# Redesigning a helical minibinder against a lysine-rich strand, one edit at a time

## The starting design and how it sits

The target is the YcgL domain-containing protein COA71_12265 from Gammaproteobacteria. The binder is a 93-residue helical minibinder. Everything here, structures and outcomes alike, is computed: a model's interface score judges each mutant, and nothing has been measured at the bench.

Target sequence: MKPVLCTIYKGSREDALYLYVAKSNDLSQLPEELMSRMGELKKVMTLILSTDRKLARVKAETVLEEIEKNGYFLQLPPEFDPAVITYGS

Starting design: SNLLAIYQFQTAIMALLAGDGGASEELFIKIGAKNPEAMKLYDKVEDSDGKDKKAMKKFVKVFKKILKKSLKKKKYKKKLDKIADKAIAKIDQ

Co-folded model of the target and the binder:
Amino acid sequence: MKPVLCTIYKGSREDALYLYVAKSNDLSQLPEELMSRMGELKKVMTLILSTDRKLARVKAETVLEEIEKNGYFLQLPPEFDPAVITYGS
Amino acid sequence: SNLLAIYQFQTAIMALLAGDGGASEELFIKIGAKNPEAMKLYDKVEDSDGKDKKAMKKFVKVFKKILKKSLKKKKYKKKLDKIADKAIAKIDQ
């Protein structure tokens, strides 16, 4: 697959819930149920994503496939052991 | 120059953080949430469509500084400097 500019958004309603969309995509096309769950979207970053790009919790291939199929990828909070990760601050 | 330099910077940062076995997306987001001035710079960079080179370089420098304070391992500090230097060089092209 060709590399894609992928913008990651955070919603205002849930922590650890992230929305990945192609930068070229119009956010107005997102499903109403998704928008209700996310609340207000805040742009976090834009990545150059290809199938060989390493991400921490998800395969880039999965993200790109979902974006192609559905127009977005929704990264859900961890299901098995949602841990609070503390970083040096 | 263009926004590609910023996107390459963010992508390289994400790859670096993923290599530390962390929740790299979550760390990047949490750092942004704690530093709203840095995210305002990012918004300015995006809104200018890569025409504001000063804002682009400032964003790279500010975000690098924030990451260095948040990361404890010395090897990441050197890698962050290299990633930021490459981004600034591309912005100046």
């Amino acid at each position: 697959m060709k590399p894609v500019l992928c913008t990651i958004y955070k919603g205002s309603r849930e922590d650890a819930l992230y929305l990945y969309v192609a930068k070229s995509n119009d956010l107005s096309q997102l499903p109403e149920e998704l928008m209700s769950r996310m609340g207000e979207l805040k742009k976090v970053m834009t990545l150059i994503l290809s199938t060989d790009r390493k991400l921490a919790r998800v395969k880039a291939e999965t993200v790109l496939e979902e974006i192609e199929k559905n127009g977005y990828f929704l990264q859900l909070p961890p299901e098995f052991d949602p841990a609070v990760i503390t970083y040096g601050s | 120059s263009n926004l590609l330099a910023i996107y390459q910077f963010q992508t390289a940062i994400m790859a670096l953080l993923a290599g530390d076995g962390g929740a790299s997306e979550e760390l990047f987001i949490k750092i942004g949430a704690k530093n709203p001035e840095a995210m305002k710079l990012y918004d300015k960079v995006e809104d200018s469509d890569g025409k504001d080179k000063k804002a682009m370089k400032k964003f790279v420098k500010v975000f690098k500084k924030i990451l260095k304070k948040s990361l404890k391992k010395k090897k990441y500090k050197k890698k962050l400097d290299k990633i930021a230097d490459k981004a600034i060089a591309k912005i100046d092209q």

The binder lays its first three helices against the target's strands, above all the stretch K42 to I48. This surface mixes greasy side chains (V44, M45, L47, I48) with lysines (K42, K43 and, nearby, K10 and K23). A loop region with R53, K54, L55, A56 and R57 lies at one side.

From helix 1, the binder's Y7 packs against the target's L5, K23, T46 and I48 and hydrogen-bonds to K23. Q10 rests on M45 and bonds to the backbone of T46, T11 bonds to the backbone of I48, and M14 covers M45 and L47. Helix 2 brings F28 onto M45, I29 onto Y18, V44 and M45, and E26 into a salt bridge with R57. Helix 3 adds M39 on V44, Y42 across K43, V44 and M45 with hydrogen bonds to T46, and E46 in a salt bridge with K23.

Each mutant below is built from the working design, meaning the best one so far, and replaces it only if the score ranks it higher.

## G22->A

The first mutant carries G22->A, in the loop just before helix 2. It is far inferior by the score, and the starting design remains the working design. G22 makes only a light contact with the target's A56. With alanine there, the model no longer settles on a binding arrangement it trusts, so there are no new contacts to compare. The added methyl may be more than this spot can take, but the old contact is too slight to prove it.

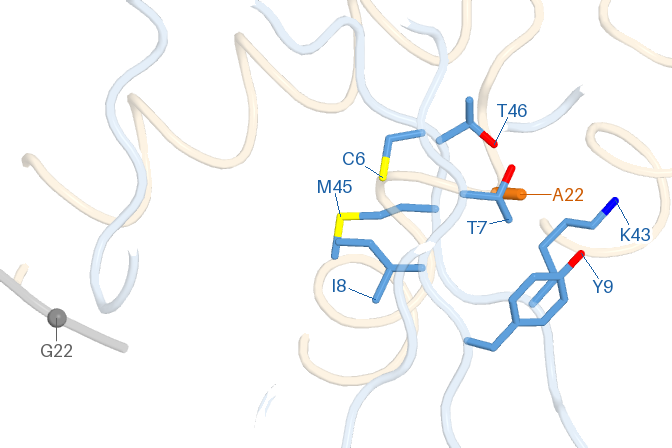
Close-up of G22A, with the variant laid onto the earlier design's pose: old side chain gray, new one orange, and target residues C6, T7, I8, Y9, K43, M45 and T46 in blue. Throughout, dashed lines are the polar contacts of just the one model drawn; the text follows the consensus of the predictions, so the two can differ.

## I29->V

The next mutant has I29->V, on helix 2. By the score it is inferior, and the working design stays put. I29 fills a greasy patch made by the target's Y18, V44 and M45. Valine is also greasy but smaller, and the model loses confidence in the pose. A likely reading is that the patch needs the bulk of isoleucine.

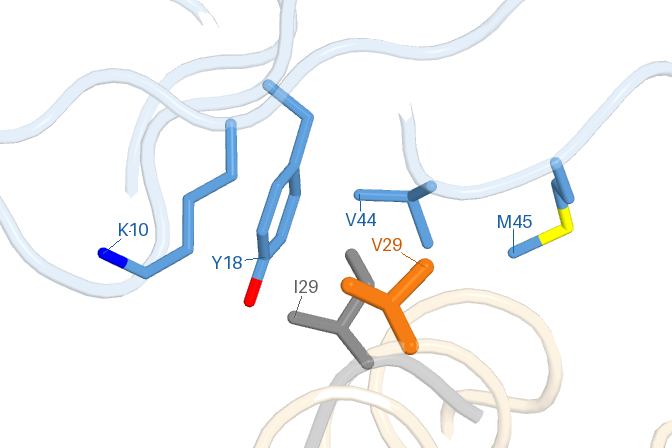
Close-up of I29V, with the variant laid onto the earlier design's pose, showing target residues K10, Y18, V44 and M45.

## Y42->F with K72->L

This mutant pairs Y42->F on helix 3 with K72->L in a loop. The score puts it level with the working design, which is kept. F42 still packs on the target's K43 and M45, but it loses V44 and both hydrogen bonds to T46, one to the backbone and one to the side chain. Residue 72 has no steady target contact before or after. The retained aromatic ring may be what holds the score up, although the pairing means neither edit is judged alone.

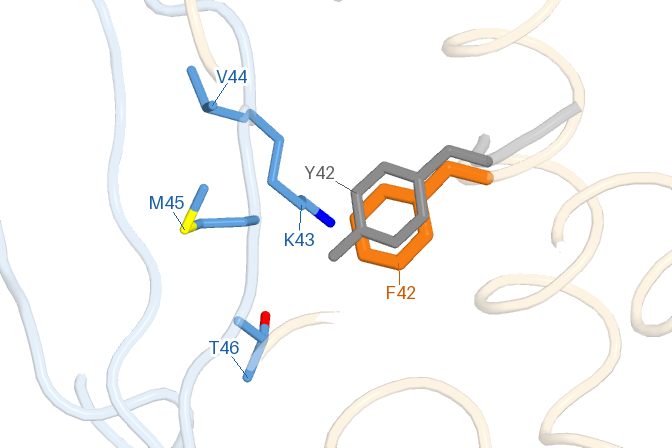
Close-up of Y42F, showing target residues K43, V44, M45 and T46.

## Q10->S with E25->L

Here Q10->S on helix 1 comes with E25->L at the start of helix 2. The mutant is neither superior nor inferior by the score, so the working design carries on. S10 is short: it only brushes the target's M45, T46 and L47, where Q10 had packed on M45 and bonded to the backbone of T46. L25 gains greasy packing on I8, in place of the scattered light contacts of E25. Y7 also loses its hydrogen bond to K23. The gain and the losses may offset each other, but the pair cannot show which matters.

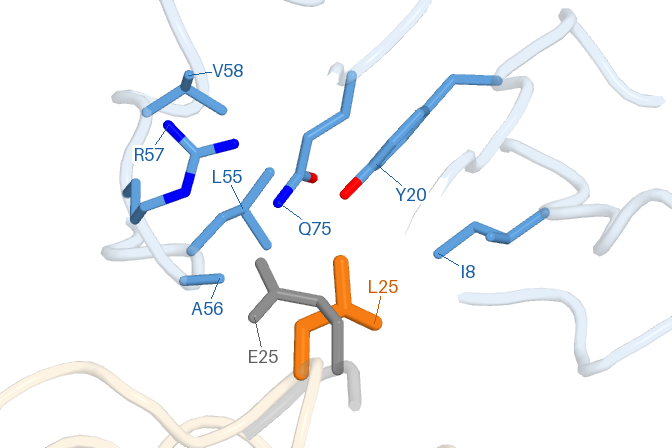
Close-up of E25L, showing target residues I8, Y20, L55, A56, R57, V58 and Q75.

## S70->E

The mutant with S70->E changes a loop residue, and the score barely distinguishes it from the working design, which stays. Neither the serine nor the glutamate holds a steady contact with the target. An added negative charge probably counts for little where it has no partner.

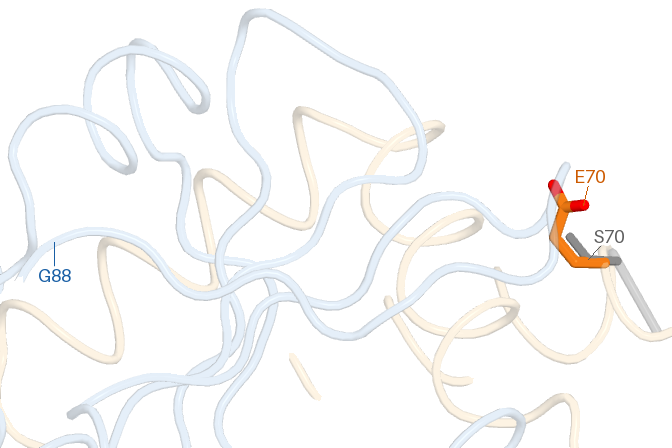
Close-up of S70E, showing target residue G88.

## S70->N

At the same loop position, S70->N gives a mutant that is again on a par with the working design, and nothing is carried forward. Asparagine is polar and uncharged, and it too finds no steady target contact. Together with the glutamate, it suggests that this position lies outside the part of the binder that matters for the predicted interface.

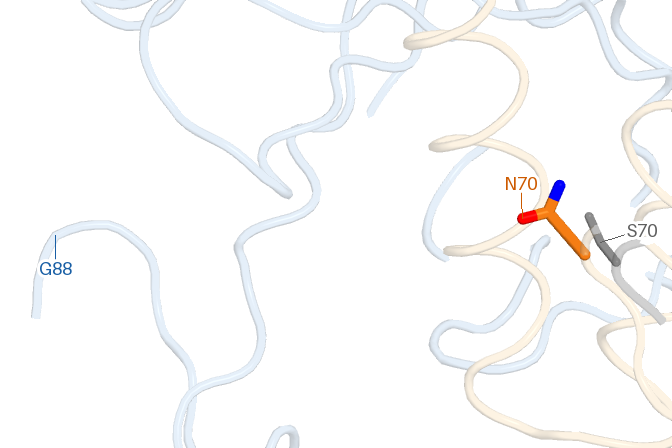
Close-up of S70N, showing target residue G88.

## S24->F with E25->N

Two neighbors at the start of helix 2 change together: S24->F and E25->N. The mutant is far inferior by the score, and the working design is unchanged. S24 touches the target's A56 only lightly, while E25 grazes a ring of residues from Y20 to Q75. With both replaced, no trustworthy pose remains. A bulky phenylalanine in place of a small serine is a plausible cause, yet E25->N changes at the same time and could share the blame.

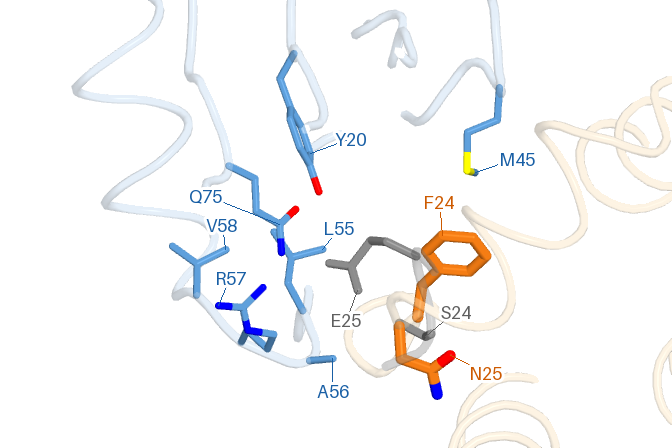
Close-up of S24F and E25N, showing target residues Y20, M45, L55, A56, R57, V58 and Q75.

## A23->G

The edit A23->G trims a side chain at the first turn of helix 2. The score sees no real difference, and the working design is kept. Both alanine and glycine make just a faint contact with the target's A56. There is little side chain to lose, which fits the flat result.

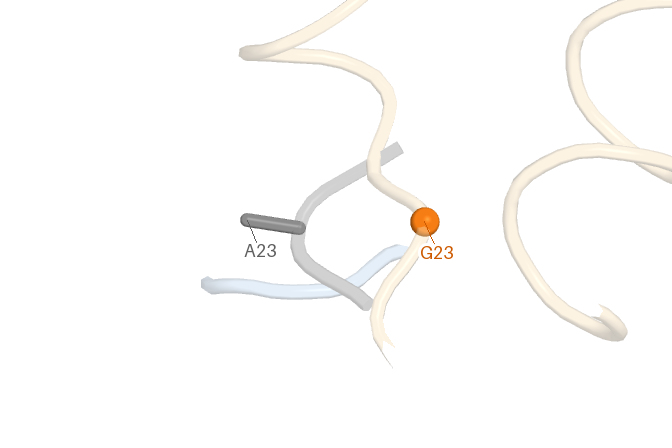
Close-up of A23G, with the old binder laid onto the new pose; no target residue is close enough to be drawn.

## A15->E

On helix 1, A15->E swaps a small side chain for a long, negatively charged one. This mutant is superior by the score and becomes the working design. A15 has no steady target contact, whereas E15 packs on the target's R53 and forms a salt bridge with it. As the only edit, it earns the credit, and the opposite charges offer a simple explanation.

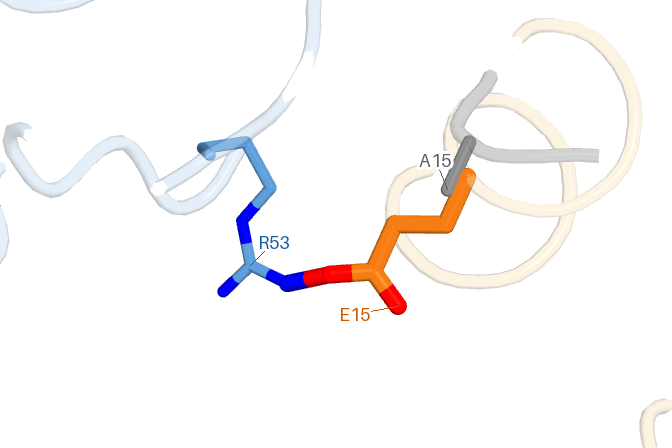
Close-up of A15E, showing target residue R53.

## Q10->H with A87->V

Now built on the E15 design, this mutant joins Q10->H on helix 1 to A87->V on helix 5. It is inferior by the score, so the working design keeps Q10 and A87. H10 repeats what Q10 does, packing on the target's M45 and bonding to the backbone of T46. Residue 87 has no steady target contact in either form. The one recorded loss is elsewhere, where Q8 no longer packs on I48. That is thin evidence, and the contacts do not really explain the drop.

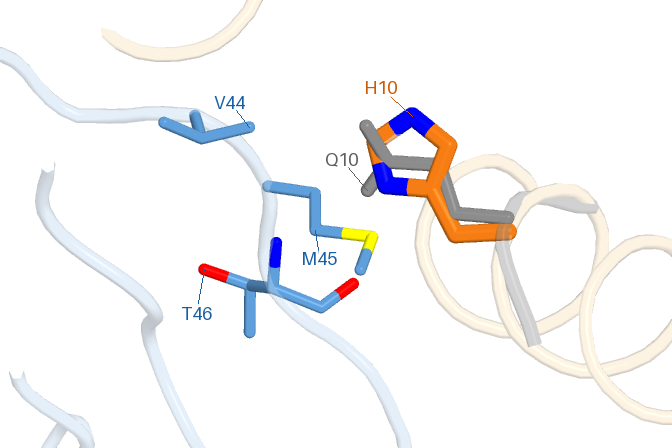
Close-up of Q10H, showing target residues V44, M45 and T46.

## Q10->H with M39->Q

Q10->H returns, this time with M39->Q on helix 3. The mutant is superior by the score, and both edits enter the working design. H10 again keeps the contacts of Q10 with the target's M45 and T46. M39 had packed on V44; Q39 packs on K42 instead, a polar side chain meeting a charged neighbor. Around them, T11 gains packing on I48, A18 on L55 and A33 on V44, while E26 loses Y18 and I29 loses V44. The polar swap at 39 may suit this lysine-lined edge, but the credit belongs to the pair.

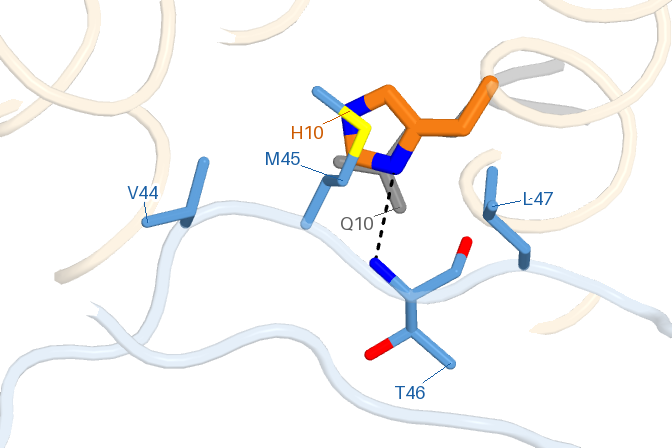
Close-up of Q10H, showing target residues V44, M45, T46 and L47.

## K30->A

On helix 2, K30->A removes a long, positively charged side chain. The mutant is superior by the score and becomes the working design. Lysine and alanine alike only skim the target's Y18, and the contacts recorded elsewhere are losses: the salt bridge of K34 with D15, and the hydrogen bond of Y42 to the side chain of T46. The contact list therefore does not account for the gain. One possibility is that a small, uncharged residue simply sits more comfortably beside Y18.

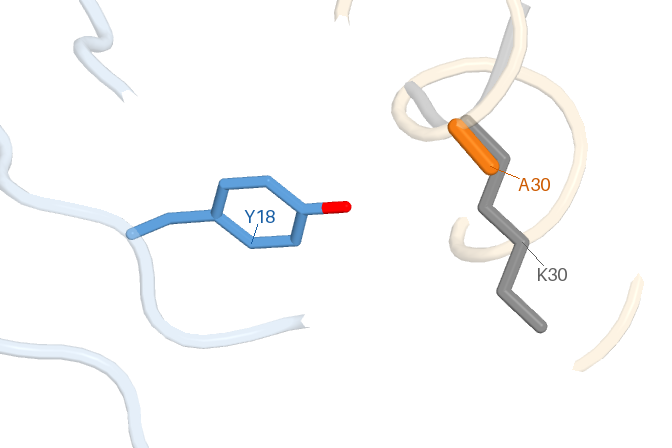
Close-up of K30A, showing target residue Y18.

## Q8->D with E46->D

This mutant combines Q8->D on helix 1 with E46->D on helix 3. It scores about level with the working design, which stays as it is. D8 brushes the target's I48 just as Q8 does. In the working design E46 bridges both K23 and K43; the shorter D46 keeps only K43. Y7 loses its hydrogen bond to K23, and Y42 loses V44 and its bond to the backbone of T46. Keeping a negative charge near K43 may soften these losses, though the pair leaves that open.

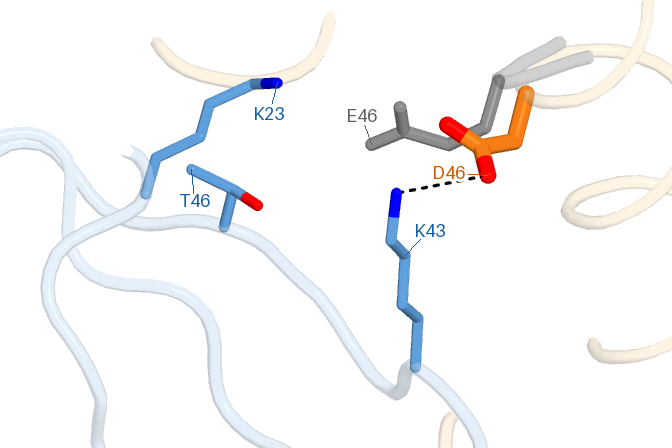
Close-up of E46D, showing target residues K23, K43 and T46.

## Y7->Q

The edit Y7->Q replaces an aromatic ring on helix 1 with a polar, flexible chain. By the score the mutant is far inferior, and the working design holds. Y7 packs on the target's L5, K23, T46 and I48 and hydrogen-bonds to K23. With Q7 the model finds no pose it can stand behind. Glutamine can still form hydrogen bonds, so the missing ring is the likelier problem.

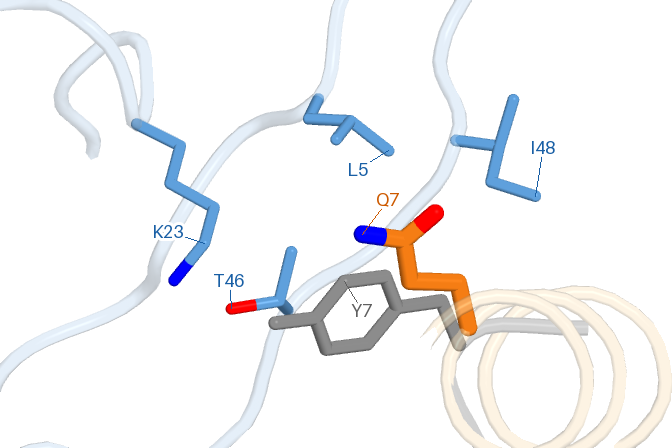
Close-up of Y7Q, with the variant laid onto the earlier design's pose, showing target residues L5, K23, T46 and I48.

## M14->V with D43->K

M14->V on helix 1 and D43->K on helix 3 come together here. The mutant is inferior by the score and is not adopted. In the working design M14 covers the target's L47 and L55; the smaller V14 reaches only L47. D43 forms a salt bridge with K42, and K43 has no steady contact in its place. Some packing appears elsewhere (A18 on A56, I29 on M45, A33 on K10), but A33 gives up its backbone hydrogen bond to K10, Q39 leaves K42, and Y42 loses its bond to the backbone of T46. Placing a lysine near a target lysine swaps attraction for repulsion, a likely but unisolated part of the drop.

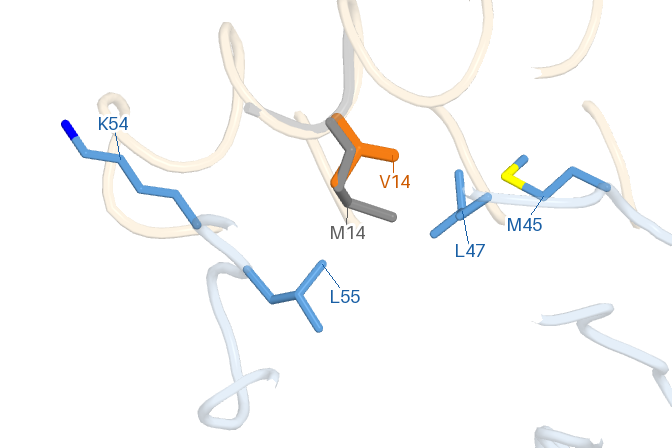
Close-up of M14V, showing target residues M45, L47, K54 and L55.

## M14->E with Q39->E

Both edits in this mutant, M14->E on helix 1 and Q39->E on helix 3, introduce a negative charge. It is far inferior by the score, and the working design remains. E39 looks good on paper, with salt bridges to the target's K10 and K42 and continued packing on K42. E14 keeps L55 but loses L47. A charge set among leucines is the probable weak point, although only the pair is tested. New salt bridges clearly do not guarantee a better score.

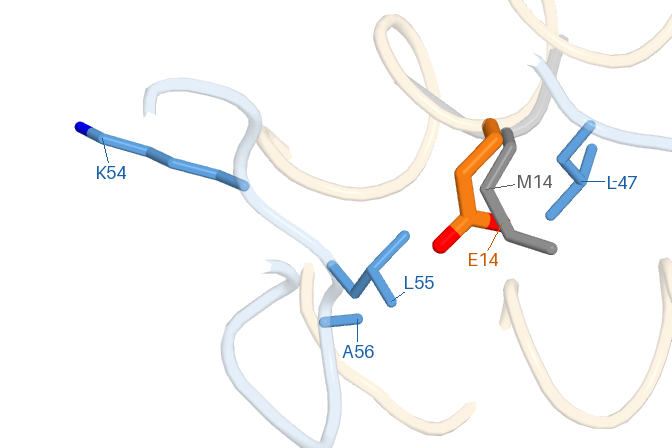
Close-up of M14E, showing target residues L47, K54, L55 and A56.

## A30->D

Position 30 changes again, now with A30->D. The mutant is far inferior by the score, so the working design keeps alanine. D30 gains a hydrogen bond to the target's Y18, which A30 only skims, and A33 trades its backbone hydrogen bond to K10 for packing on K10. The new bond evidently does not pay for the change. Since alanine outscores both lysine and aspartate here, a small, uncharged side chain seems to fit best.

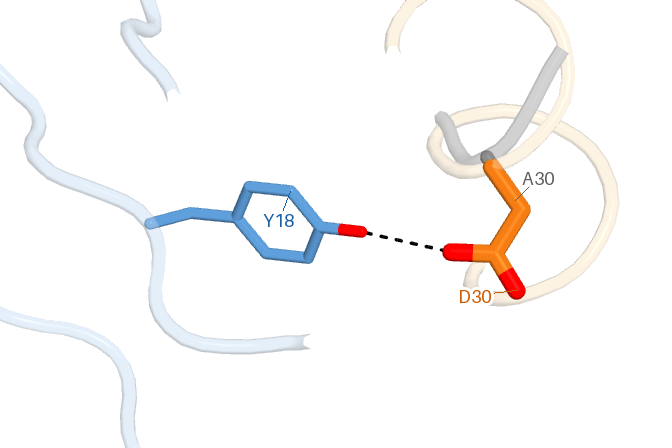
Close-up of A30D, showing target residue Y18.

## Y42->E

On helix 3, Y42->E trades an aromatic ring for a negative charge. This mutant is far inferior by the score, and the working design keeps its tyrosine. Y42 packs on the target's K43, V44 and M45 and bonds to the backbone of T46; E42 does no more than graze K43. Other contacts slip too: Y7 loses its hydrogen bond to K23, M14 loses L55, and the backbone of A33 loses its bond to K10. Phenylalanine, tried earlier in a pair, keeps the ring and holds level, so the ring appears to matter most.

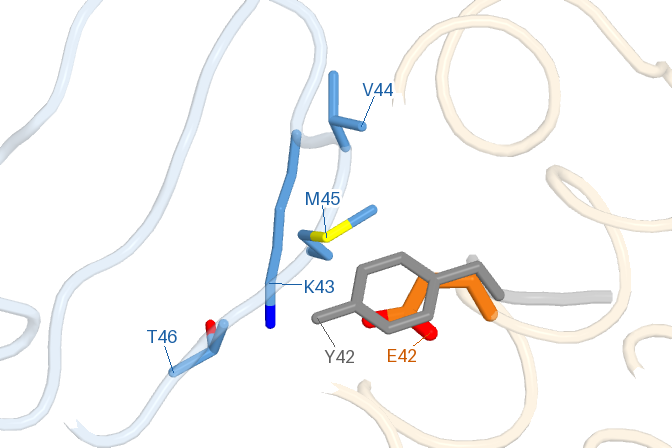
Close-up of Y42E, showing target residues K43, V44, M45 and T46.

## T11->D with E25->Y

This mutant has T11->D on helix 1 and E25->Y on helix 2. It is far inferior by the score, leaving the working design unchanged. T11 bonds to the backbone of the target's I48 and packs on I48 and R53; D11 gives that up for a salt bridge with R53. E25 bonds to the backbone of A56 and packs on it, whereas Y25 spreads over L47, L55 and A56. Nearby, M14 moves from L55 to R53, A18 loses L55, E26 gains A56 and F28 gains L47. The charge at 11 replaces a side chain that also met greasy I48, which may hurt, but the two edits cannot be separated.

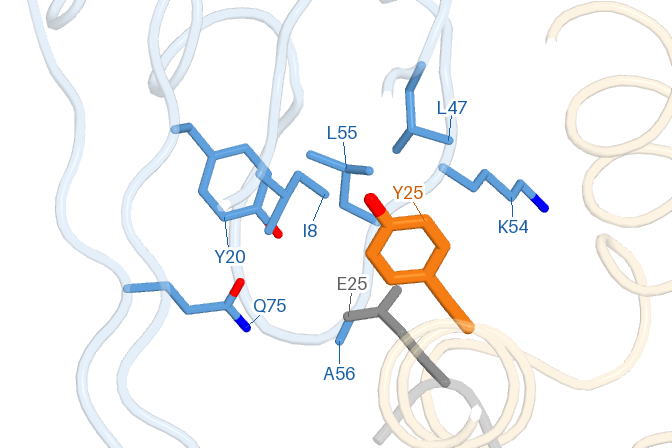
Close-up of E25Y, showing target residues I8, Y20, L47, K54, L55, A56 and Q75.

## The best design

The best design of the run is the K30->A mutant, which carries A15->E, Q10->H, M39->Q and K30->A together. It is far superior to the starting design by the score, and its predicted pose is confident. Whether it truly binds is unknown.

Final design: SNLLAIYQFHTAIMELLAGDGGASEELFIAIGAKNPEAQKLYDKVEDSDGKDKKAMKKFVKVFKKILKKSLKKKKYKKKLDKIADKAIAKIDQ

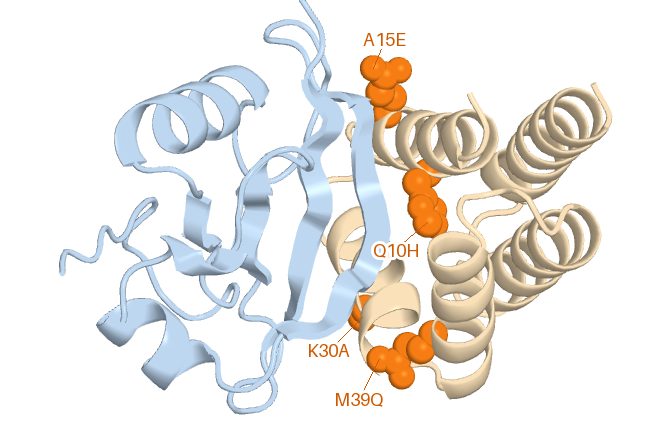
The whole final complex, with the target in pale blue, the binder in pale orange, and the side chains that differ from the start as orange spheres.

## What this target wants from a binder

The predictions favor aromatic rings at two binder positions. Y7 covers the target's L5, K23, T46 and I48, and losing its ring to glutamine costs the pose. Y42 lies over K43, V44 and M45; glutamate fails badly there, while phenylalanine holds level in a paired edit. The hydrogen bonds of Y42 therefore look less important than its ring.

Between these anchors, the target favors greasy side chains of the right size. I29 is better than valine against Y18 and the neighboring strand. M14 serves L47 and L55, and both replacements, valine and glutamate, come in mutants that score lower, though each has a partner edit. At position 30, beside Y18, small and uncharged wins over either charge.

The target's basic residues call for negative charge at the edges. E15 with R53 is the clearest case, since that edit stands alone. E46 with K23 and K43, D43 with K42, and E26 with R57 follow the same logic; aspartate at 46 seems tolerable in a pair, and E26 is never varied. Polar Q39 beside K42 belongs to a superior pair, while glutamate there appears only in a far inferior one.

Some positions are forgiving. Position 10 accepts glutamine or histidine with the same contacts, and its histidine sits in one superior and one inferior pair, so its own effect is unsettled. Position 23 tolerates glycine, and position 70, away from the target, hardly responds to change.

The main things to avoid are extra bulk at G22, polar or charged replacements for the two key rings, and a charge at position 30. Caution also seems wise with a charge at 14 or 11, a lysine at 43, and changes around S24 and E25, where paired edits leave the cause uncertain. Above all, a new salt bridge or hydrogen bond is predicted to help only when it does not cost the packing or fit already in place.